The target was an HMA domain-containing protein from Chitinophagaceae.

Target sequence: MHILVFKTNLEDMGLVHHAGRLLNPMSGIHRWNVDLHDNDNILRIEADLLVSPRQVEHLLQSAGFECEELAD

Starting minibinder sequence: SYKREWGDDDPAVMLQNLMNKQQNRNPKKMDEFFSKYMGGGKGVYSEKKIDEIADELMALLKEVAEASKDLLEKYEKHKEAFKELIKENIKKAQ

All structures and binding outcomes were predicted from modeled complexes, not measured.

Predicted binding by the N20D/D31A design fell far below that of the parent sequence, the best design so far and here the starting one. In the parent, N20 on helix 1 lay against target W32 and hydrogen-bonded to its backbone, while D31 on helix 2 hydrogen-bonded to target H17. Aspartate lacks asparagine's donor group and alanine's side chain cannot hydrogen-bond, so both links may have broken, but the variant could not be placed reliably.

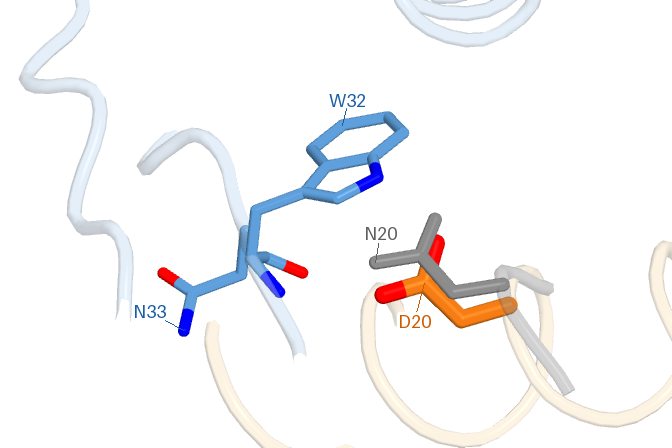
N20D near target W32 and N33, with the old side chain gray, the new one orange and target residues blue. Dashes in these pictures mark polar contacts in a single prediction; the text goes by what most predictions agree on, which may be fewer bonds.

The K3Y/L85N form of the binder was expected to grip the target about as tightly as the parent. In the binder's N-terminal loop, Y3 kept lysine's contact with target V5 and added I42, L70 and a backbone hydrogen bond to R44. On helix 4, N85 hydrogen-bonded to target H37. Contacts lost by binder Y2, L15 and N17 may have offset these gains, and neither edit was kept.

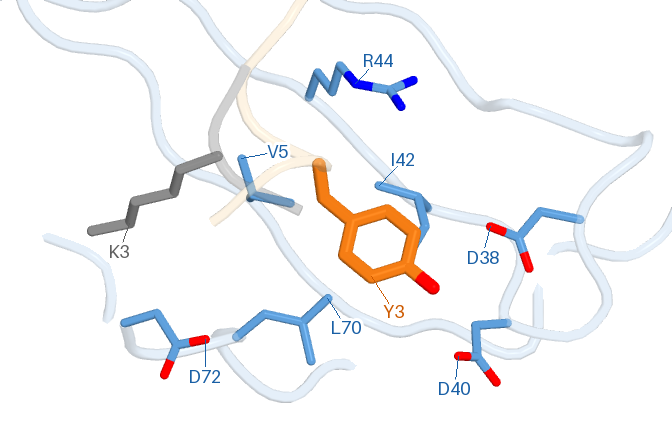
K3Y among target V5, I42, R44 and L70.

With F34Y and N89A, the binder was predicted to hold the target far less firmly. F34 on helix 2 had covered target M13, G14 and H17, and N89 on helix 4 had also touched M13. An added hydroxyl or a shortened side chain could have disturbed the fit around this methionine, although the new arrangement was uncertain.

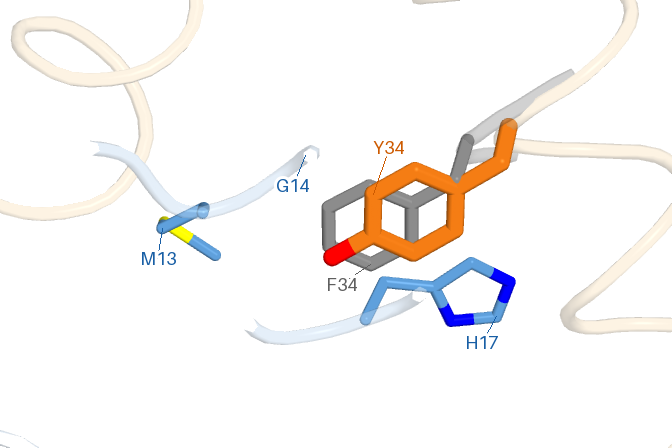
F34Y beside target M13, G14 and H17.

The binder was next changed by D10E and F34Y, and a large predicted impairment followed. Loop residue D10 had only grazed target H37. The recurring F34Y was therefore the likelier cause, but the edits were not separated and no dependable complex emerged.

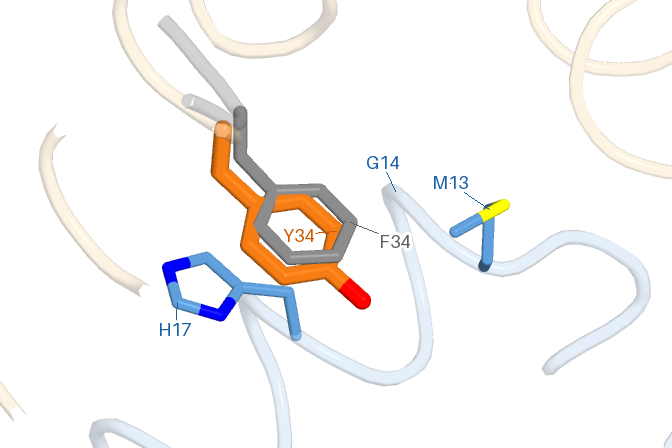
F34Y with target residues M13, G14 and H17.

In computed binding, the D31M/L57R design was severely impaired. Methionine removed the carboxylate that had bonded to target H17, while arginine replaced a helix 3 leucine resting on target M13. Each edit plausibly mismatched its partner's polarity, though the binder's position remained unresolved.

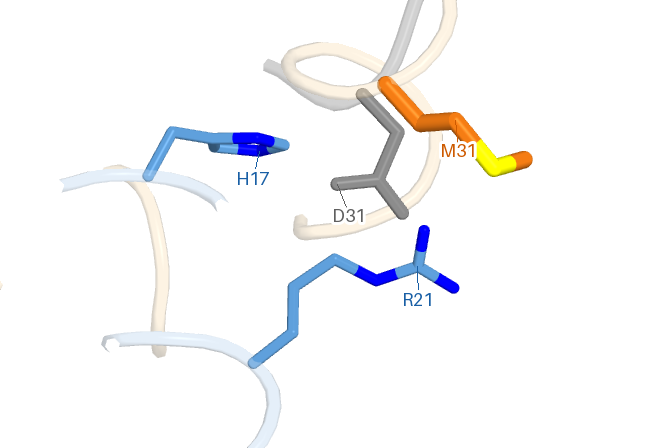
D31M near target H17 and R21, with the variant laid onto the parent's pose.

The binder bearing S1Y and A12Y was predicted to stick to the target less well than the parent. Terminal S1 had brushed target D72, and A12 on helix 1 had sat against target H37. Tyrosine may have been too bulky at either site, but the model was too uncertain to show this.

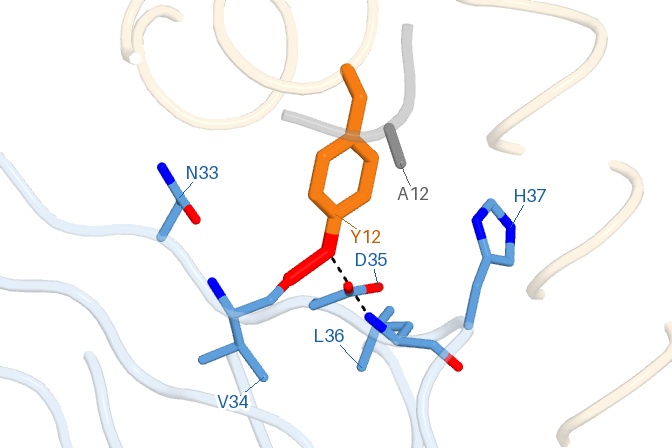
A12Y alongside target N33 through H37.

Modeled binding by the V13T/N89I design trailed far behind that of the parent. V13 on helix 1 had scarcely reached target N33, whereas N89 had lain against target M13. A branched, nonpolar residue may have suited position 89 poorly, although without a reliable complex neither edit could be blamed.

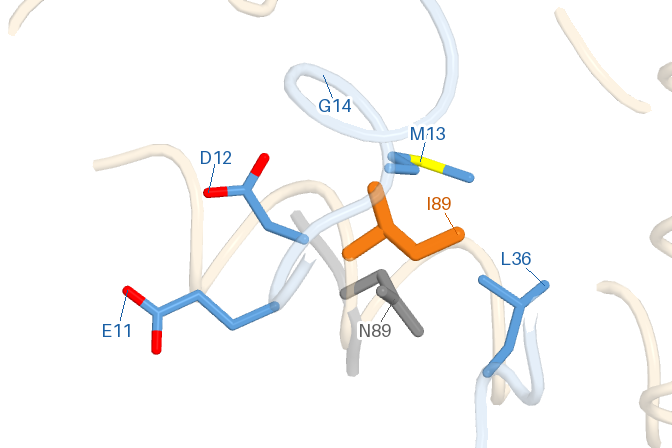
N89I near target D12, M13 and L36, with the variant superimposed on the parent's pose.

The F34H/N89I form was expected to grip the target less tightly. Both original residues had contacted target M13, and histidine offered a smaller, more polar ring than phenylalanine. Poorer packing around the methionine was a possible cause, but the binding geometry was again unsettled.

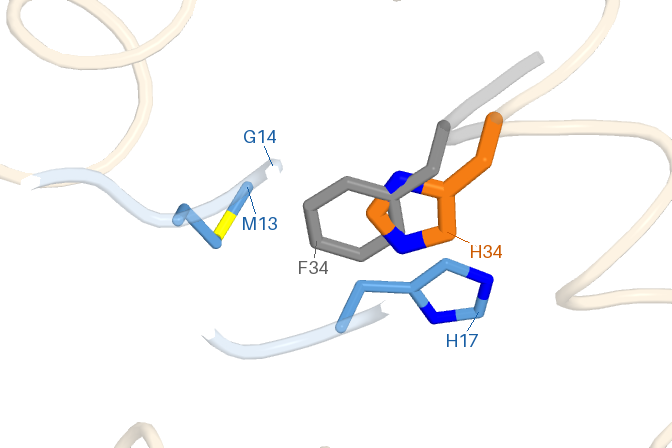
F34H beside target M13, G14 and H17.

With D10R and N20E, the binder was predicted to hold the target about as firmly as before. R10 formed a salt bridge with target D35 but also approached the like charge of target R44. E20 still lay on target W32, with a hydrogen bond to target N24 replacing the one to the W32 backbone. Gains and costs apparently balanced, and the starting sequence remained the parent.

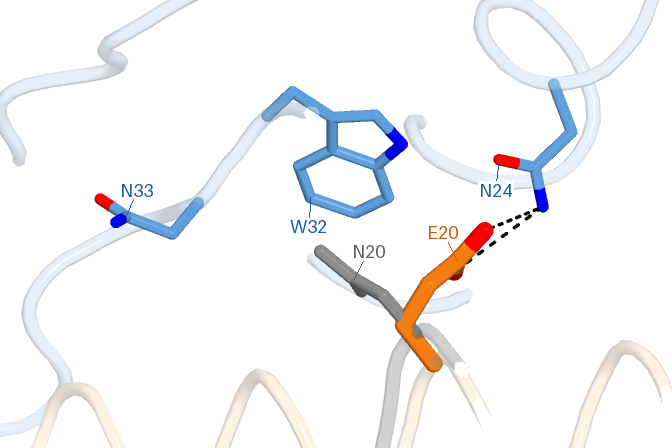
N20E near target N24, W32 and N33.

The binder was next changed by K3R and D10Q, and a large predicted enhancement followed. Whereas K3 had rested on target V5, R3 formed salt bridges with target D38 and D40, lay against D40, I42 and L70, and made a backbone hydrogen bond to R44. Arginine's long stem and broad charged tip seemed well suited to this partly nonpolar, partly acidic patch. Q10 made no lasting contact, though removing the aspartate's charge may also have helped. Both edits entered the parent sequence.

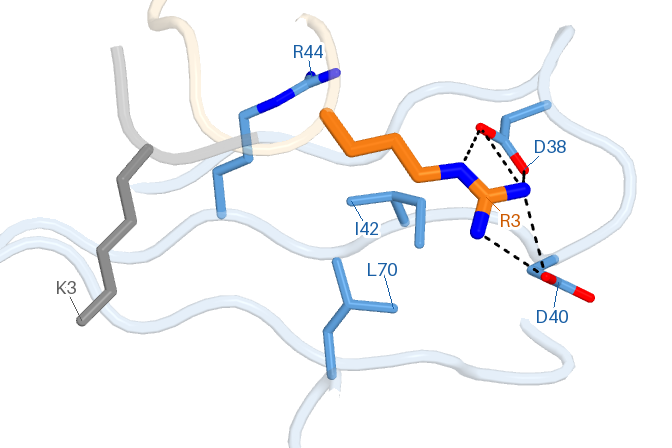
K3R among target D38, D40, I42, R44 and L70, with the old binder laid onto the new pose.

In computed binding, the F34I/E88V design was severely impaired relative to this new parent. I34 still touched target H17 but no longer M13 or G14, suggesting that it lacked the ring's reach. On helix 4, valine gave up a hydrogen bond that E88 had just acquired with target H37.

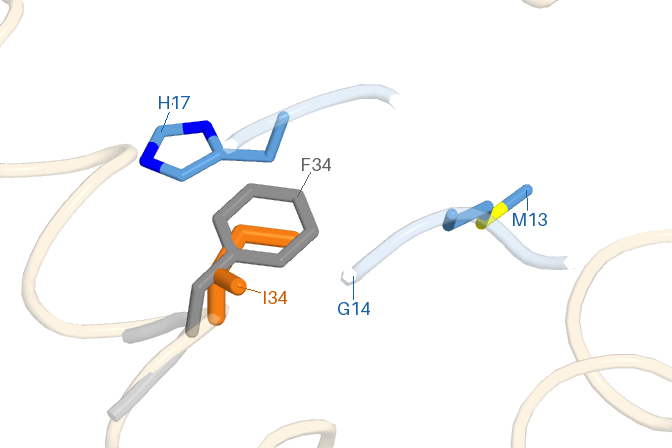
F34I beside target M13, G14 and H17.

The binder bearing E5D and W6F was predicted to stick less well than the parent. Loop position 5 kept its backbone hydrogen bond to target R44. Like tryptophan, F6 lay across target strand residues I3, R31, W32, R44, I45 and E46, and it added N33. The smaller ring may have filled this site less fully, and the bonds from binder R4 to target L70 and binder E88 to target H37 disappeared.

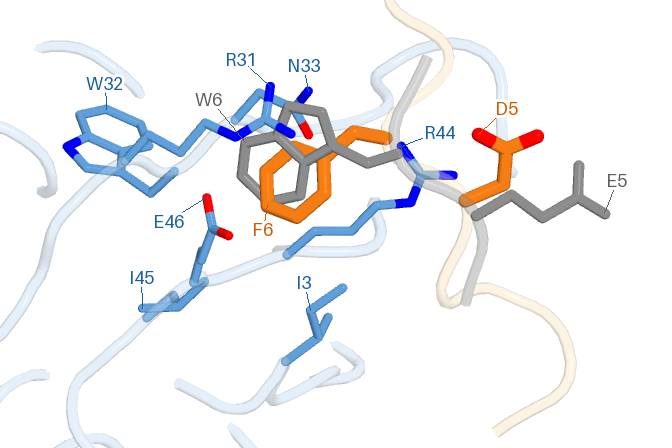
W6F and E5D near target I3, R31, W32, R44 and E46.

Predicted binding by the Y2K/R3K design trailed that of the parent. Loop position 2 made only glancing contact before and after. K3 retained the salt bridges to target D38 and D40 but lost arginine's packing against D40, hinting that shape mattered as well as charge.

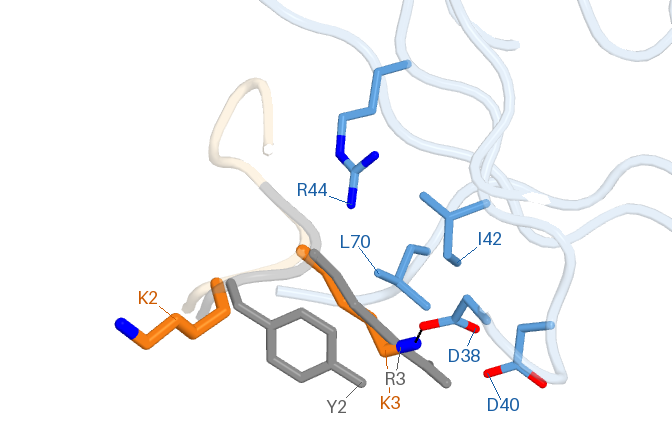
R3K and Y2K near target D38, D40, I42 and R44.

The Y2D/R4Y form was expected to grip the target far less tightly. Loop residue R4 had touched target V5, hydrogen-bonded to the L70 backbone and paired with D72. Tyrosine preserved only the V5 contact. The missing polar links probably mattered, although D2 also added negative charge to a loop facing acidic target residues.

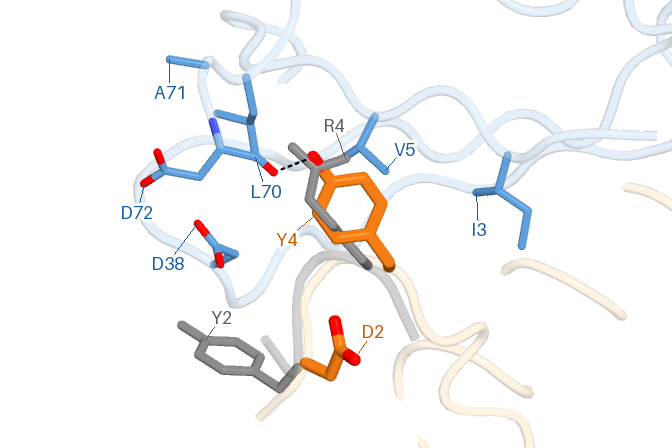
R4Y and Y2D near target V5, D38, L70 and D72.

With M38Y and N89D, the binder was predicted to hold the target far more firmly. On helix 2, Y38 kept methionine's contacts with target M13 and G14 and extended to D12. D89 retained asparagine's packing against target M13 and hydrogen bond to its backbone, and both D89 and binder K92 now lay against target D12. Broader coverage may have outweighed repulsion between the aspartates, perhaps softened by the lysine. Neither edit was tested alone, and both entered the parent sequence.

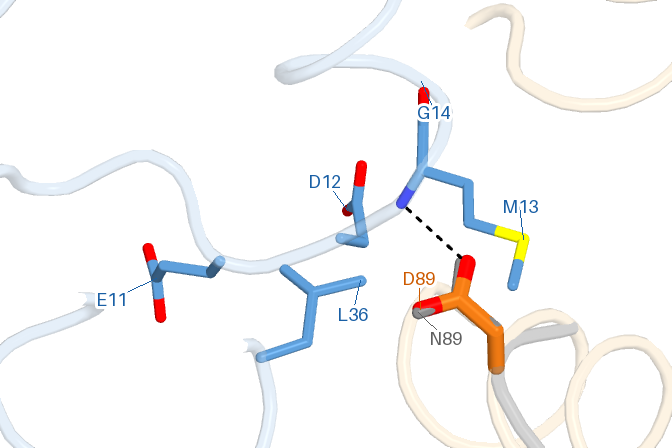
N89D near target E11, D12, M13 and L36.

This parent was changed by F34Y and L85M, and a predicted impairment followed. Y34 contacted target M13, G14 and H17 just as phenylalanine had, and position 85 remained marginal, so the local contacts did not explain the result. Elsewhere, binder Q16, E88 and K92 lost interactions with target V34, H37 and L36, respectively.

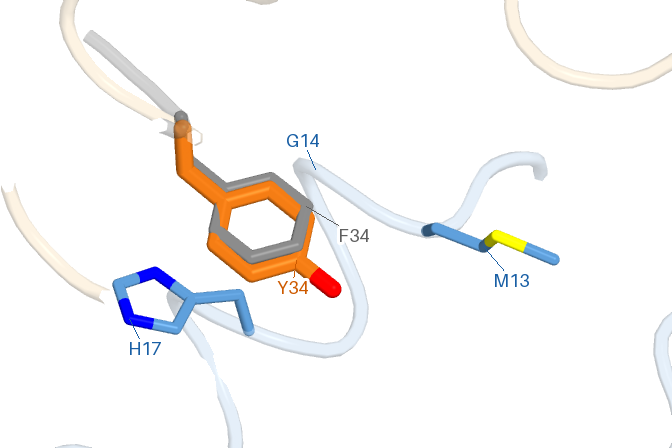
F34Y next to target M13, G14 and H17.

In computed binding, the R4P/D89Y design was severely impaired. Proline lost arginine's contacts with target V5, L70 and D72, and neighboring binder R3 lost its packing, possibly because proline constrained the loop. Y89 touched target M13, L36 and H37 but gave up the D12 contact and the bond to the M13 backbone.

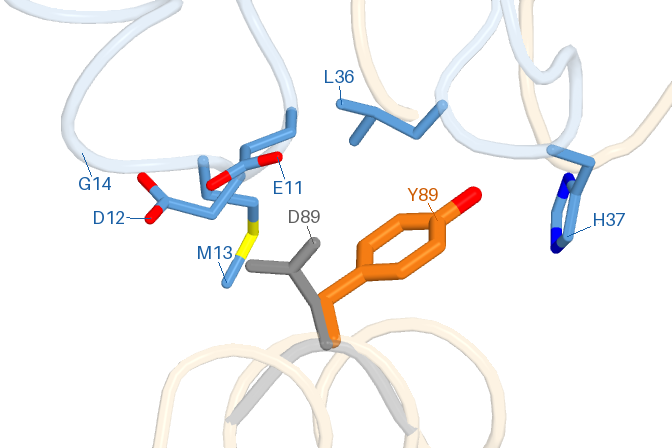
D89Y among target D12, M13, L36 and H37.

The binder bearing R3K and D89L was predicted to stick far less well than the parent. Lysine again kept the salt bridges without packing against target D40. L89 reached target M13 and L36, but left D12 and could not hydrogen-bond to the M13 backbone. Nonpolar contact seemed a poor substitute there, though either edit could have contributed.

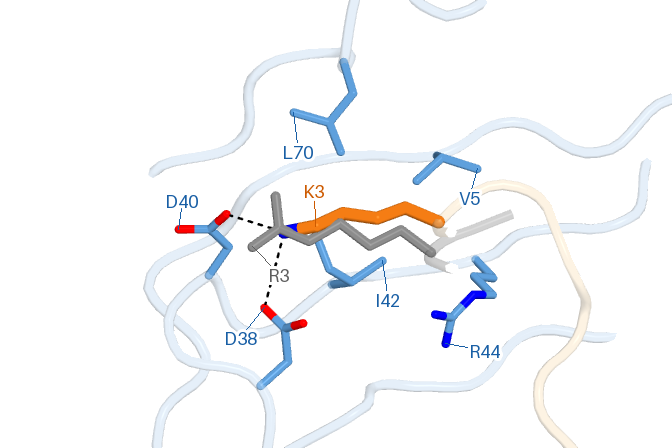
R3K among target D38, D40, I42 and L70.

Modeled binding by the L15I/D89E design fell short of the parent's. On helix 1, isoleucine lost leucine's contact with target M13, as did the unedited binder residues M19 and I86. E89 preserved the negative charge but exchanged target D12 for L36 and lost the M13 backbone bond, suggesting that it was too long.

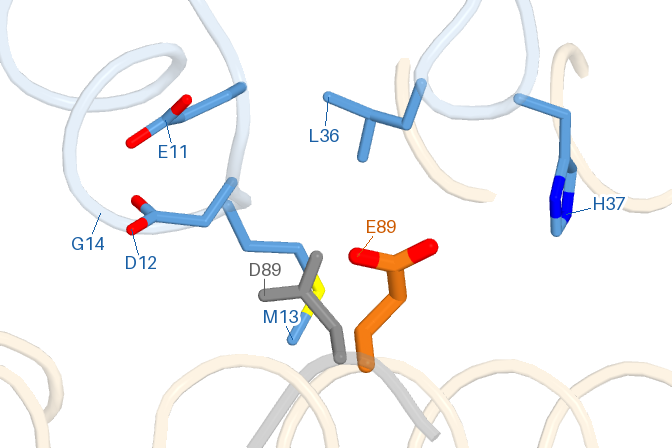
D89E near target D12, M13 and L36.

The best design overall carried K3R, D10Q, M38Y and N89D, and was predicted to bind far better than the starting sequence, in a confidently modeled complex.

Final sequence: SYRREWGDDQPAVMLQNLMNKQQNRNPKKMDEFFSKYYGGGKGVYSEKKIDEIADELMALLKEVAEASKDLLEKYEKHKEAFKELIKEDIKKAQ

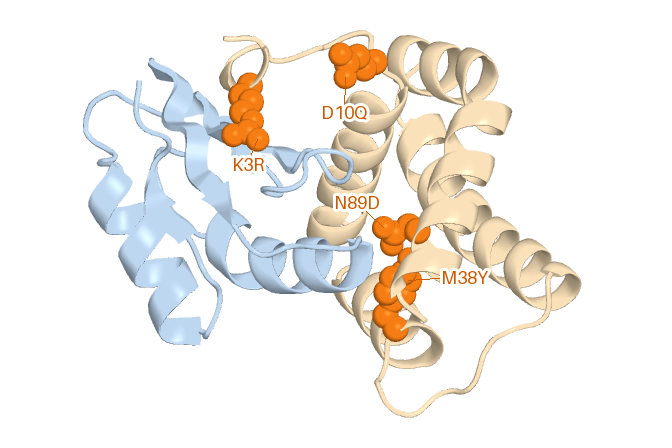
The final complex, with the target pale blue, the binder pale orange and side chains that differ from the start as orange spheres.

The predictions favored a binder that engaged two regions of this target. At the target's strands and acidic loops, they favored binder R3 for target D38 and D40, binder R4 for target L70 and D72, and the large ring of binder W6 across the strands. Around target M13, they favored a nonpolar enclosure of binder L15, M19, F34 and I86, extended by aromatic Y38 and a short, hydrogen-bonding side chain at position 89. Polar links from binder Q23 and D31 to target H17, and from binder E88 to target H37, bordered this patch.

Because edits came in pairs, these individual preferences remained inferences. The predictions weighed against replacing F34, even with tyrosine, placing nonpolar or longer residues at position 89, removing the carboxylate at 31, shrinking W6, or giving up either loop arginine. Even edits that preserved charge or aromatic character often accompanied weaker predicted binding, so the length and shape of each side chain appeared to matter as well.